User: A tyrosine with phenylalanines nearby marks a hydrophobic patch on the 4Fe-4S ferredoxin from Clostridium, the target of this nanobody.
The target sequence is MNNIYYFTGTGNSLQIAENLSNELGDCTTHKIAEYSGENINSDTLGIVFPVYNLGLPLIICDFLNKLNVSNDTFIYAIANYGGAPGRALDQCEDILKDKNRILSGGFLINMPGNYIIGYGAQSKQTQKKCLKKKRKRLRIYQAL
The starting nanobody is EVQLVESGGGLVQAGGSLRLSCVASGITSGLNRAAWYRQPPGNERDWVATIIVFLTFYADSVKGRFTVSRDNAKNTLYLQMNSLEPEDTATYYCWDAKRKIWGQGTLVTVSS

Here is the predicted structure of the unmutated complex.
Amino acid sequence: MNNIYYFTGTGNSLQIAENLSNELGDCTTHKIAEYSGENINSDTLGIVFPVYNLGLPLIICDFLNKLNVSNDTFIYAIANYGGAPGRALDQCEDILKDKNRILSGGFLINMPGNYIIGYGAQSKQTQKKCLKKKRKRLRIYQAL
Amino acid sequence: EVQLVESGGGLVQAGGSLRLSCVASGITSGLNRAAWYRQPPGNERDWVATIIVFLTFYADSVKGRFTVSRDNAKNTLYLQMNSLEPEDTATYYCWDAKRKIWGQGTLVTVSS
Repeated sequence: MNNIYYFTGTGNSLQIAENLSNELGDCTTHKIAEYSGENINSDTLGIVFPVYNLGLPLIICDFLNKLNVSNDTFIYAIANYGGAPGRALDQCEDILKDKNRILSGGFLINMPGNYIIGYGAQSKQTQKKCLKKKRKRLRIYQAL
Repeated sequence: EVQLVESGGGLVQAGGSLRLSCVASGITSGLNRAAWYRQPPGNERDWVATIIVFLTFYADSVKGRFTVSRDNAKNTLYLQMNSLEPEDTATYYCWDAKRKIWGQGTLVTVSS
């Protein structure tokens, strides 16, 4: 069972969420603006949003702070951008880490070029590390 | 009646490469949510890589060395393994997460 939560300004994040949901099957899409903190029981949780001001939109910050999901859920994020991606996925990862959660993967999509940048997951065997030393810039590559 | 058959395992020297294949039969909708796992001798089965449509995810131990991909026209999942280390020695299993079925496994042995 798959669930995707999205926020969209111009429709790009909705289109990404719908395309992914249609390819997955057994997937429901939800508006982030309508989430009120209810428990999400899901195998995977996708979070799809645009980059605002080189970072994470405030509505996404609020969503992540309210997020109530089982510890076993595979959480990933997709941030779409036009100009520069900024630190949106880093901010998303930091908020999840403050709640003792792992972002299993993060992806940046440049809408004019359809570039996809992957951000890797940590294994469960990875012990607590010096997180301050592992701030990484994601690389751009084509997946679609 | 759905079956997954892995192939491409074998003996390789450290630093070498192998490409594993997992061919799915009896499916009509492709391998849109699938994974590779591995079981080292005498140990539990460990997660290696996952593909969700066009999104790819990797365990830290293989990131940068392994690449998962799929060819839905052939109903095939691939694992390209580069820069192999002796610690990569294991039986590798394909997992179809949608249908919750395992393949039979293919043995990879990496010698020093």
How does the binder sit there?

Advisor: Its CDR2 loop lies across the strands bearing target Phe74, Tyr76 and Phe107, and reaches the helix bearing Leu20, Glu23 and Leu24. All structures and binding effects here are computed, not measured. Numbering is sequential along each chain, not an antibody scheme. Each trial mutates the template, meaning the best binder so far.

User: What happens when binder Ile52 and Val53, in CDR2, both become Leu?

Advisor: Ile52 touches target Leu24 and Phe74, while Val53 rests on Leu20, Glu23 and Leu24. Predicted binding is reduced, and no reliable pose emerges. A longer side chain at 53 may crowd the helix, though neither mutation is tested alone.

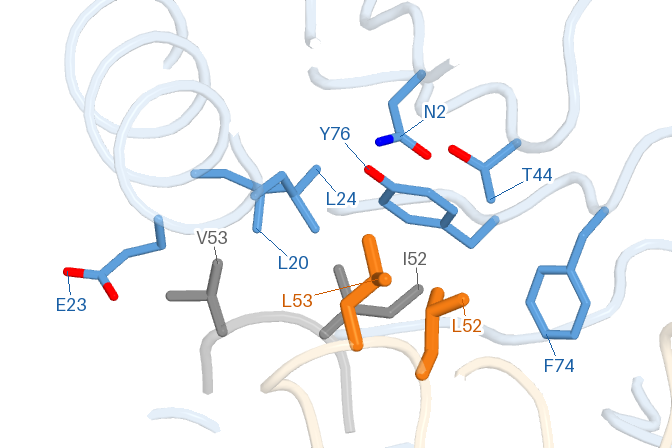
Ile52 to Leu and Val53 to Leu near target Leu24 and Phe74, with old side chains gray, new ones orange and target residues blue. Throughout, dashed lines are the polar contacts of just the one model drawn; a bond that most other predictions lack is treated as absent in the text.

User: And Ile52 to Leu with Val53 to Gly and Ala97 to Arg?

Advisor: Positions 52 and 53 start from the same contacts, and Ala97, in CDR3, has no steady partner. The trio is predicted to stabilize the complex and becomes the template. In a shifted pose, Leu52 meets target Thr44, Phe74 and Tyr76, and Gly53 only grazes the helix. Arg97 lies against Phe74 and takes over the salt bridge to Asp43 from binder Arg33. Extra room and the new charge pairing could both contribute.

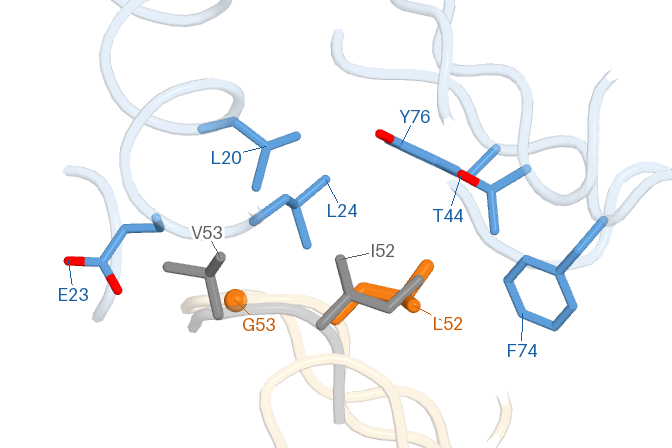
Ile52 to Leu and Val53 to Gly near target Leu24, Thr44, Phe74 and Tyr76.

User: What about Gly53 to Pro?

Advisor: Gly53 just brushes target Glu23 and Leu24. With proline, predicted binding is sharply reduced and the binder has no dependable placement. The rigid ring may forbid a backbone shape that the loop needs.

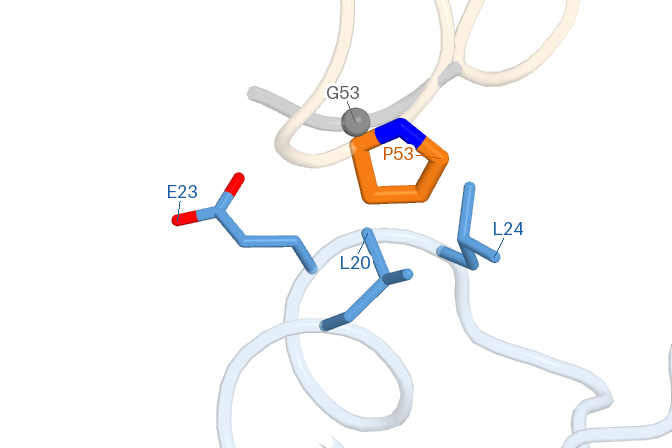
Gly53 to Pro beside target Leu20, Glu23 and Leu24.

User: How does Leu55 to Lys fare?

Advisor: This CDR2 leucine nestles among target Leu20, Tyr76, Ile78 and Phe107. Lysine is predicted to destabilize the complex greatly, leaving no credible pose. Burying a charge among these hydrophobic side chains is probably costly.

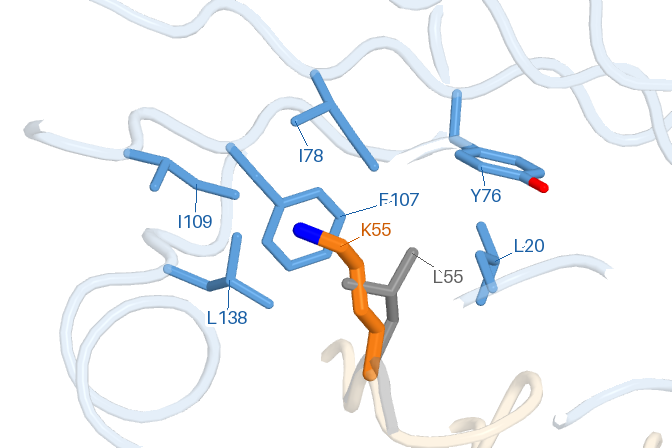
Leu55 to Lys among target Leu20, Tyr76, Ile78 and Phe107.

User: Suppose Leu52 goes to Val and Leu55 to Phe.

Advisor: Leu52 contacts target Thr44, Phe74 and Tyr76, and Leu55 occupies that hydrophobic hollow. Predicted binding is much reduced, with the pose uncertain. Both replacements are nonpolar, so shape may be the issue: valine could fall short, or the ring could be too bulky.

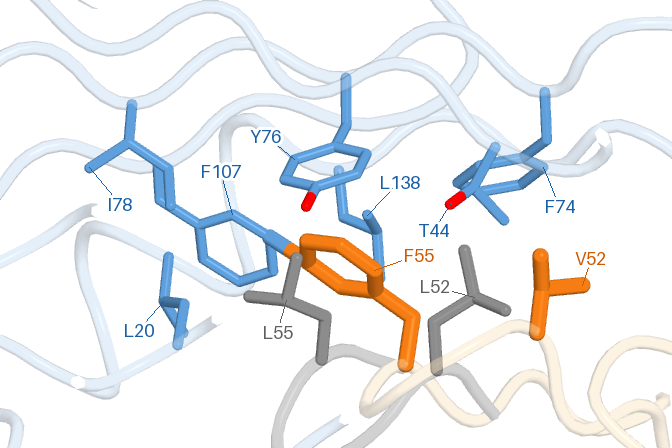
Leu52 to Val and Leu55 to Phe near target Phe74, Tyr76 and Ile78.

User: What of Leu55 to Ile with Phe57 to Arg?

Advisor: Next to Leu55 and its hollow, CDR2's Phe57 covers target Phe74, Tyr76, Ser104, Gly105 and Phe107. The pair is predicted to destabilize the complex severely, and no arrangement is convincing. Arginine likely suits the aromatic patch poorly, though isoleucine's different branching may also matter.

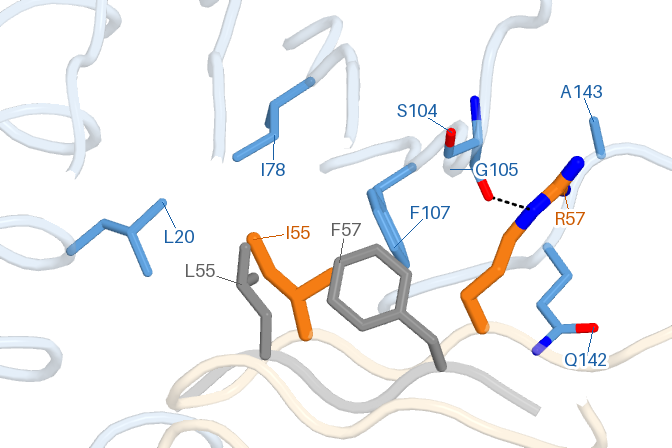
Leu55 to Ile and Phe57 to Arg near target Ile78, Gly105 and Phe107.

User: And if Thr50 and Phe54 both become Asn?

Advisor: These CDR2 residues touch different areas, Thr50 meeting target Phe74 and Phe54 meeting Asn19, Leu20 and Glu23. Predicted binding is heavily reduced, without a trustworthy pose. Small polar amides probably give up useful nonpolar contact at one or both places.

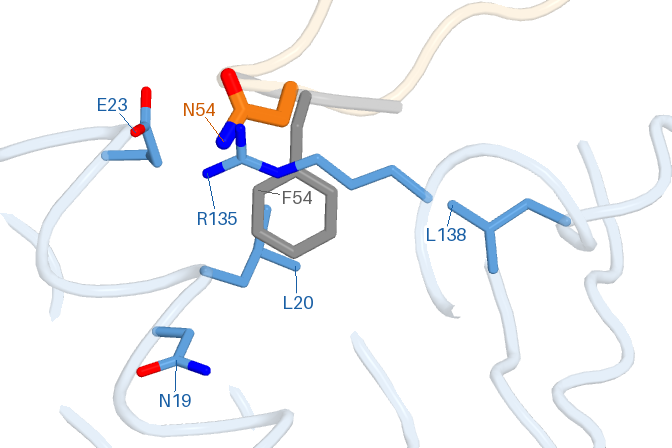
Phe54 to Asn beside target Asn19, Leu20 and Glu23.

User: What does Leu52 to Asn do alongside Leu55 to Phe and Phe57 to Ile?

Advisor: All three original residues touch target Tyr76 and its hydrophobic neighbors. The model predicts a strongly destabilized complex and cannot place the binder with confidence. Reshaping so much of the contact may spoil the fit, but no single mutation can be blamed.

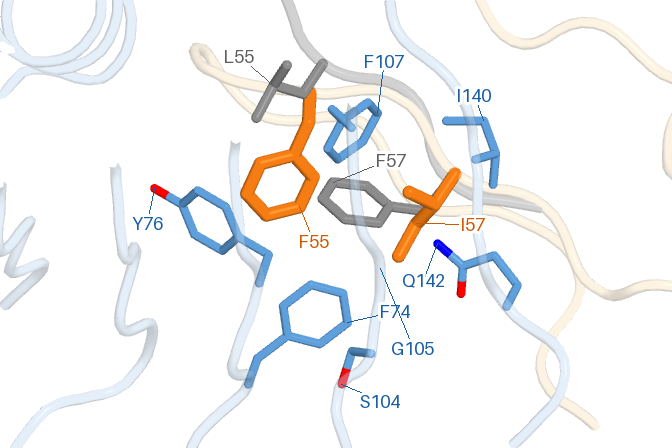
Leu55 to Phe and Phe57 to Ile near target Phe74, Tyr76 and Phe107.

User: How about Phe54 to Trp?

Advisor: Phe54 leans on the target helix at Asn19, Leu20 and Glu23. Predicted binding is improved, and tryptophan joins the template. The pose moves, with Trp54 against Leu20 and Glu23, and binder Trp47 now reaching target Phe74. The broader ring may cover the helix better.

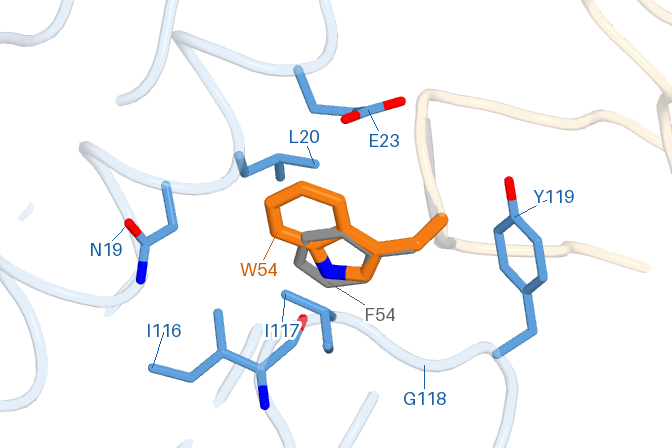
Phe54 to Trp beside target Asn19, Leu20 and Glu23.

User: What follows from Arg33 to Asp, in CDR1?

Advisor: Arg33 hydrogen-bonds to target Asn2 and touches Leu24. The charge reversal is predicted to stabilize the complex, so it is carried forward. Asp33 only skims Asn2 and Thr44. As the pose shifts, binder Leu52 trades Phe74 for Leu24, and Leu55 loses Leu20 and Ile78. These contacts do not explain the gain.

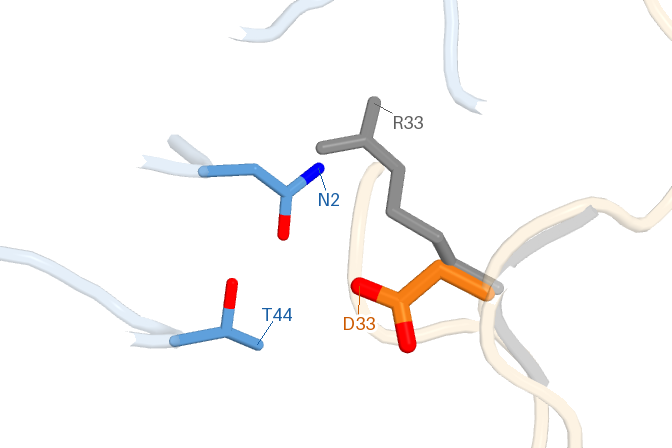
Arg33 to Asp near target Asn2 and Thr44.

User: And Leu52 to Tyr with Tyr58 to Val?

Advisor: Leu52 now sits against target Leu24, Thr44 and Tyr76, while Tyr58, also in CDR2, has no lasting contact. Predicted binding is greatly reduced, and the pose is unresolved. Tyrosine may be too large at 52, or losing Tyr58 may disturb the loop.

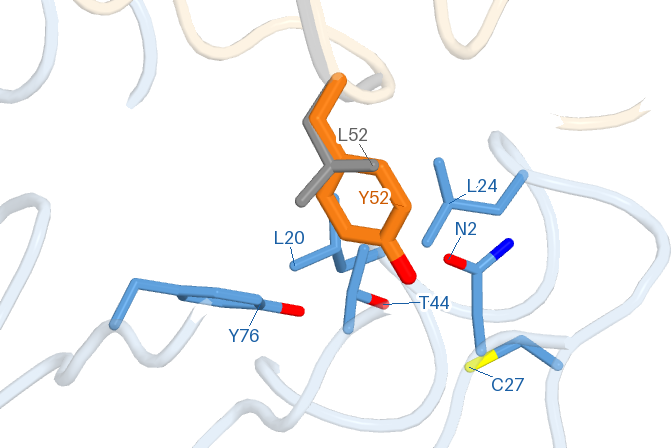
Leu52 to Tyr near target Leu24, Thr44 and Tyr76.

User: What about Asn32 to Lys with Thr56 to Glu?

Advisor: Asn32, in CDR1, hydrogen-bonds to the backbone of target Glu23, and Thr56, in CDR2, grazes Phe107. Together the mutations improve predicted binding and enter the template. Lys32 keeps the hydrogen bond and adds Leu24, while Glu56 lightly touches Phe107 and Gln142. Binder Leu55 regains Ile78 and Tyr58 forms a backbone hydrogen bond to Gln142, although Leu52 loses Thr44. Lysine's reach may help, but the credit cannot be divided.

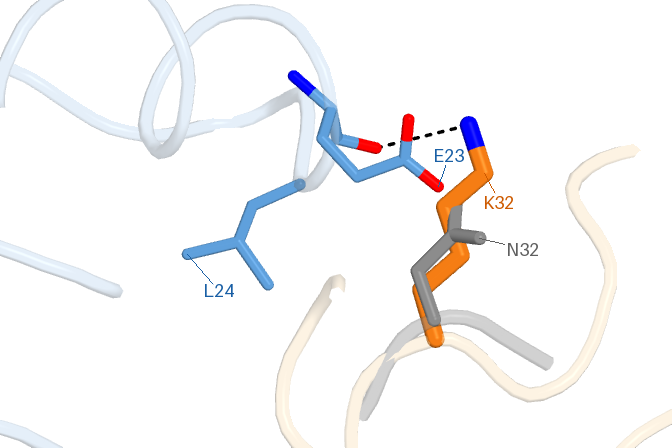
Asn32 to Lys beside target Glu23 and Leu24.

User: Suppose Glu56 becomes Ser and Phe57 becomes Asp.

Advisor: Glu56 makes only those light contacts, and Phe57 still spans the target's aromatic patch. A large destabilization is predicted, with no reliable pose. Replacing the ring with a small charged group is the likelier cause.

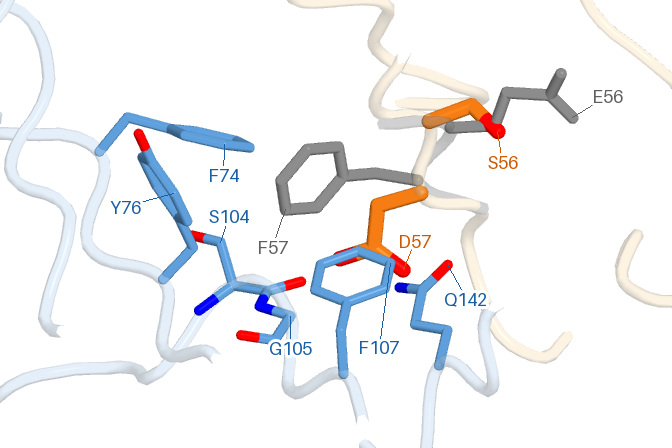
Glu56 to Ser and Phe57 to Asp near target Phe74, Tyr76, Phe107 and Gln142.

User: How do Gly53 to Arg, Phe57 to Trp and Arg97 to Trp fare together?

Advisor: Gly53 skims the target helix, Phe57 covers the aromatic patch, and Arg97 contacts Asp43, Thr44 and Phe74. Predicted binding is drastically reduced, and no placement is credible. Added bulk at 53 or 57, or the lost charge near Asp43, could be responsible.

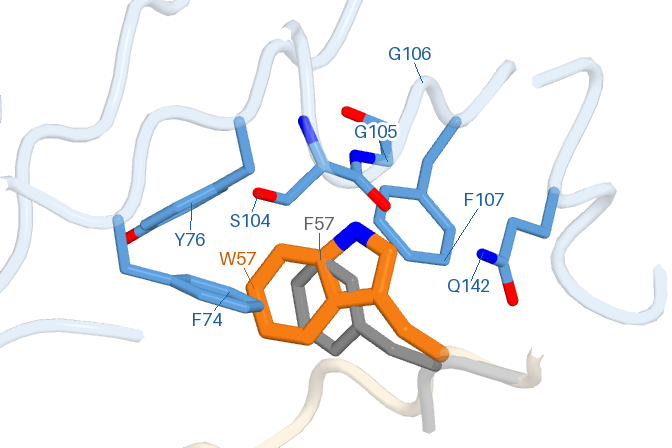
Phe57 to Trp near target Phe74, Tyr76 and Phe107.

User: And Gly53 to Glu with Glu56 to Leu and Arg97 to His?

Advisor: Gly53 lies close to target Leu20, Glu23 and Leu24, Glu56 brushes Phe107 and Gln142, and Arg97 is beside Asp43. This combination is predicted to destabilize the complex badly, leaving the pose in doubt. Glu53 may repel target Glu23, and the shorter, mostly neutral histidine may be a poor partner for Asp43.

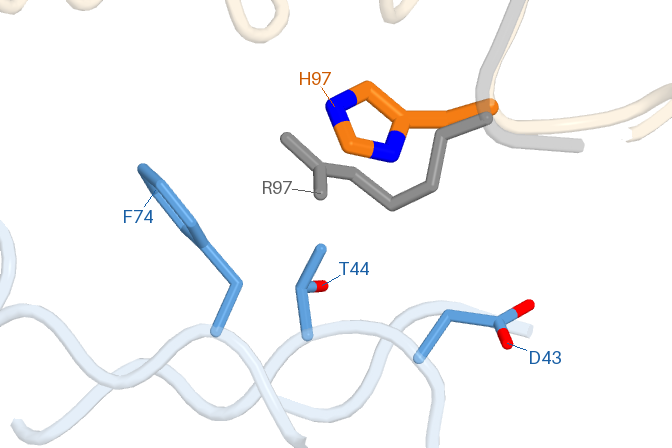
Arg97 to His near target Asp43, Thr44 and Phe74.

User: Which design is best overall?

Advisor: It is the template carrying Lys32, Asp33, Leu52, Gly53, Trp54, Glu56 and Arg97. Its modelled interface is confident, and predicted binding is greatly improved over the start.
Its sequence is EVQLVESGGGLVQAGGSLRLSCVASGITSGLKDAAWYRQPPGNERDWVATILGWLEFYADSVKGRFTVSRDNAKNTLYLQMNSLEPEDTATYYCWDRKRKIWGQGTLVTVSS

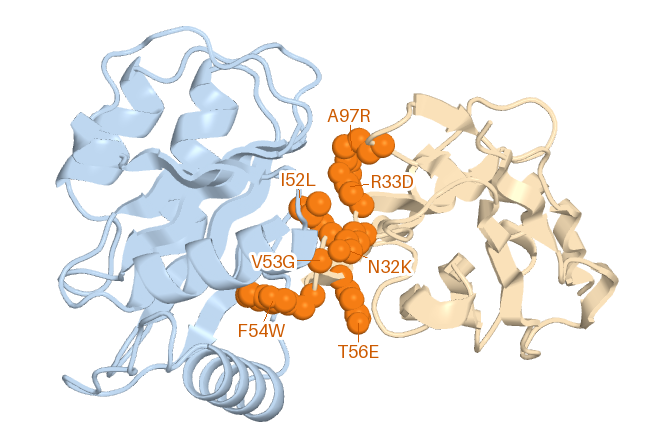
The final complex, with the target pale blue, the binder pale orange and the mutated side chains as orange spheres.

User: So what does this target want from a binder?

Advisor: The predictions favor a well-fitted hydrophobic CDR2. That means leucine at 52 against target Leu24 and Tyr76, leucine at 55 against Tyr76, Ile78 and Phe107, and phenylalanine at 57 across the aromatic patch. They favor glycine at 53 and tryptophan at 54, which in the final model contacts Ile16, Leu20, Glu23, Ile109 and Ile140 and hydrogen-bonds to Asn19.

Around that core, basic binder residues meet the target's acidic rim. Lys32 and Arg97 lie by Glu23 and Asp43, while the unmutated Arg70, Lys98 and Lys100 form salt bridges with Glu23, Asp26 and Asp43 respectively. Position 33 is an exception, with aspartate favored over arginine.

The predictions argue against proline at 53 and lysine at 55. Less certainly, because those mutations come in groups, they disfavor long side chains at 53, a small polar residue at 54, charge at 57, and reshaping the side chains at 52, 55 and 57.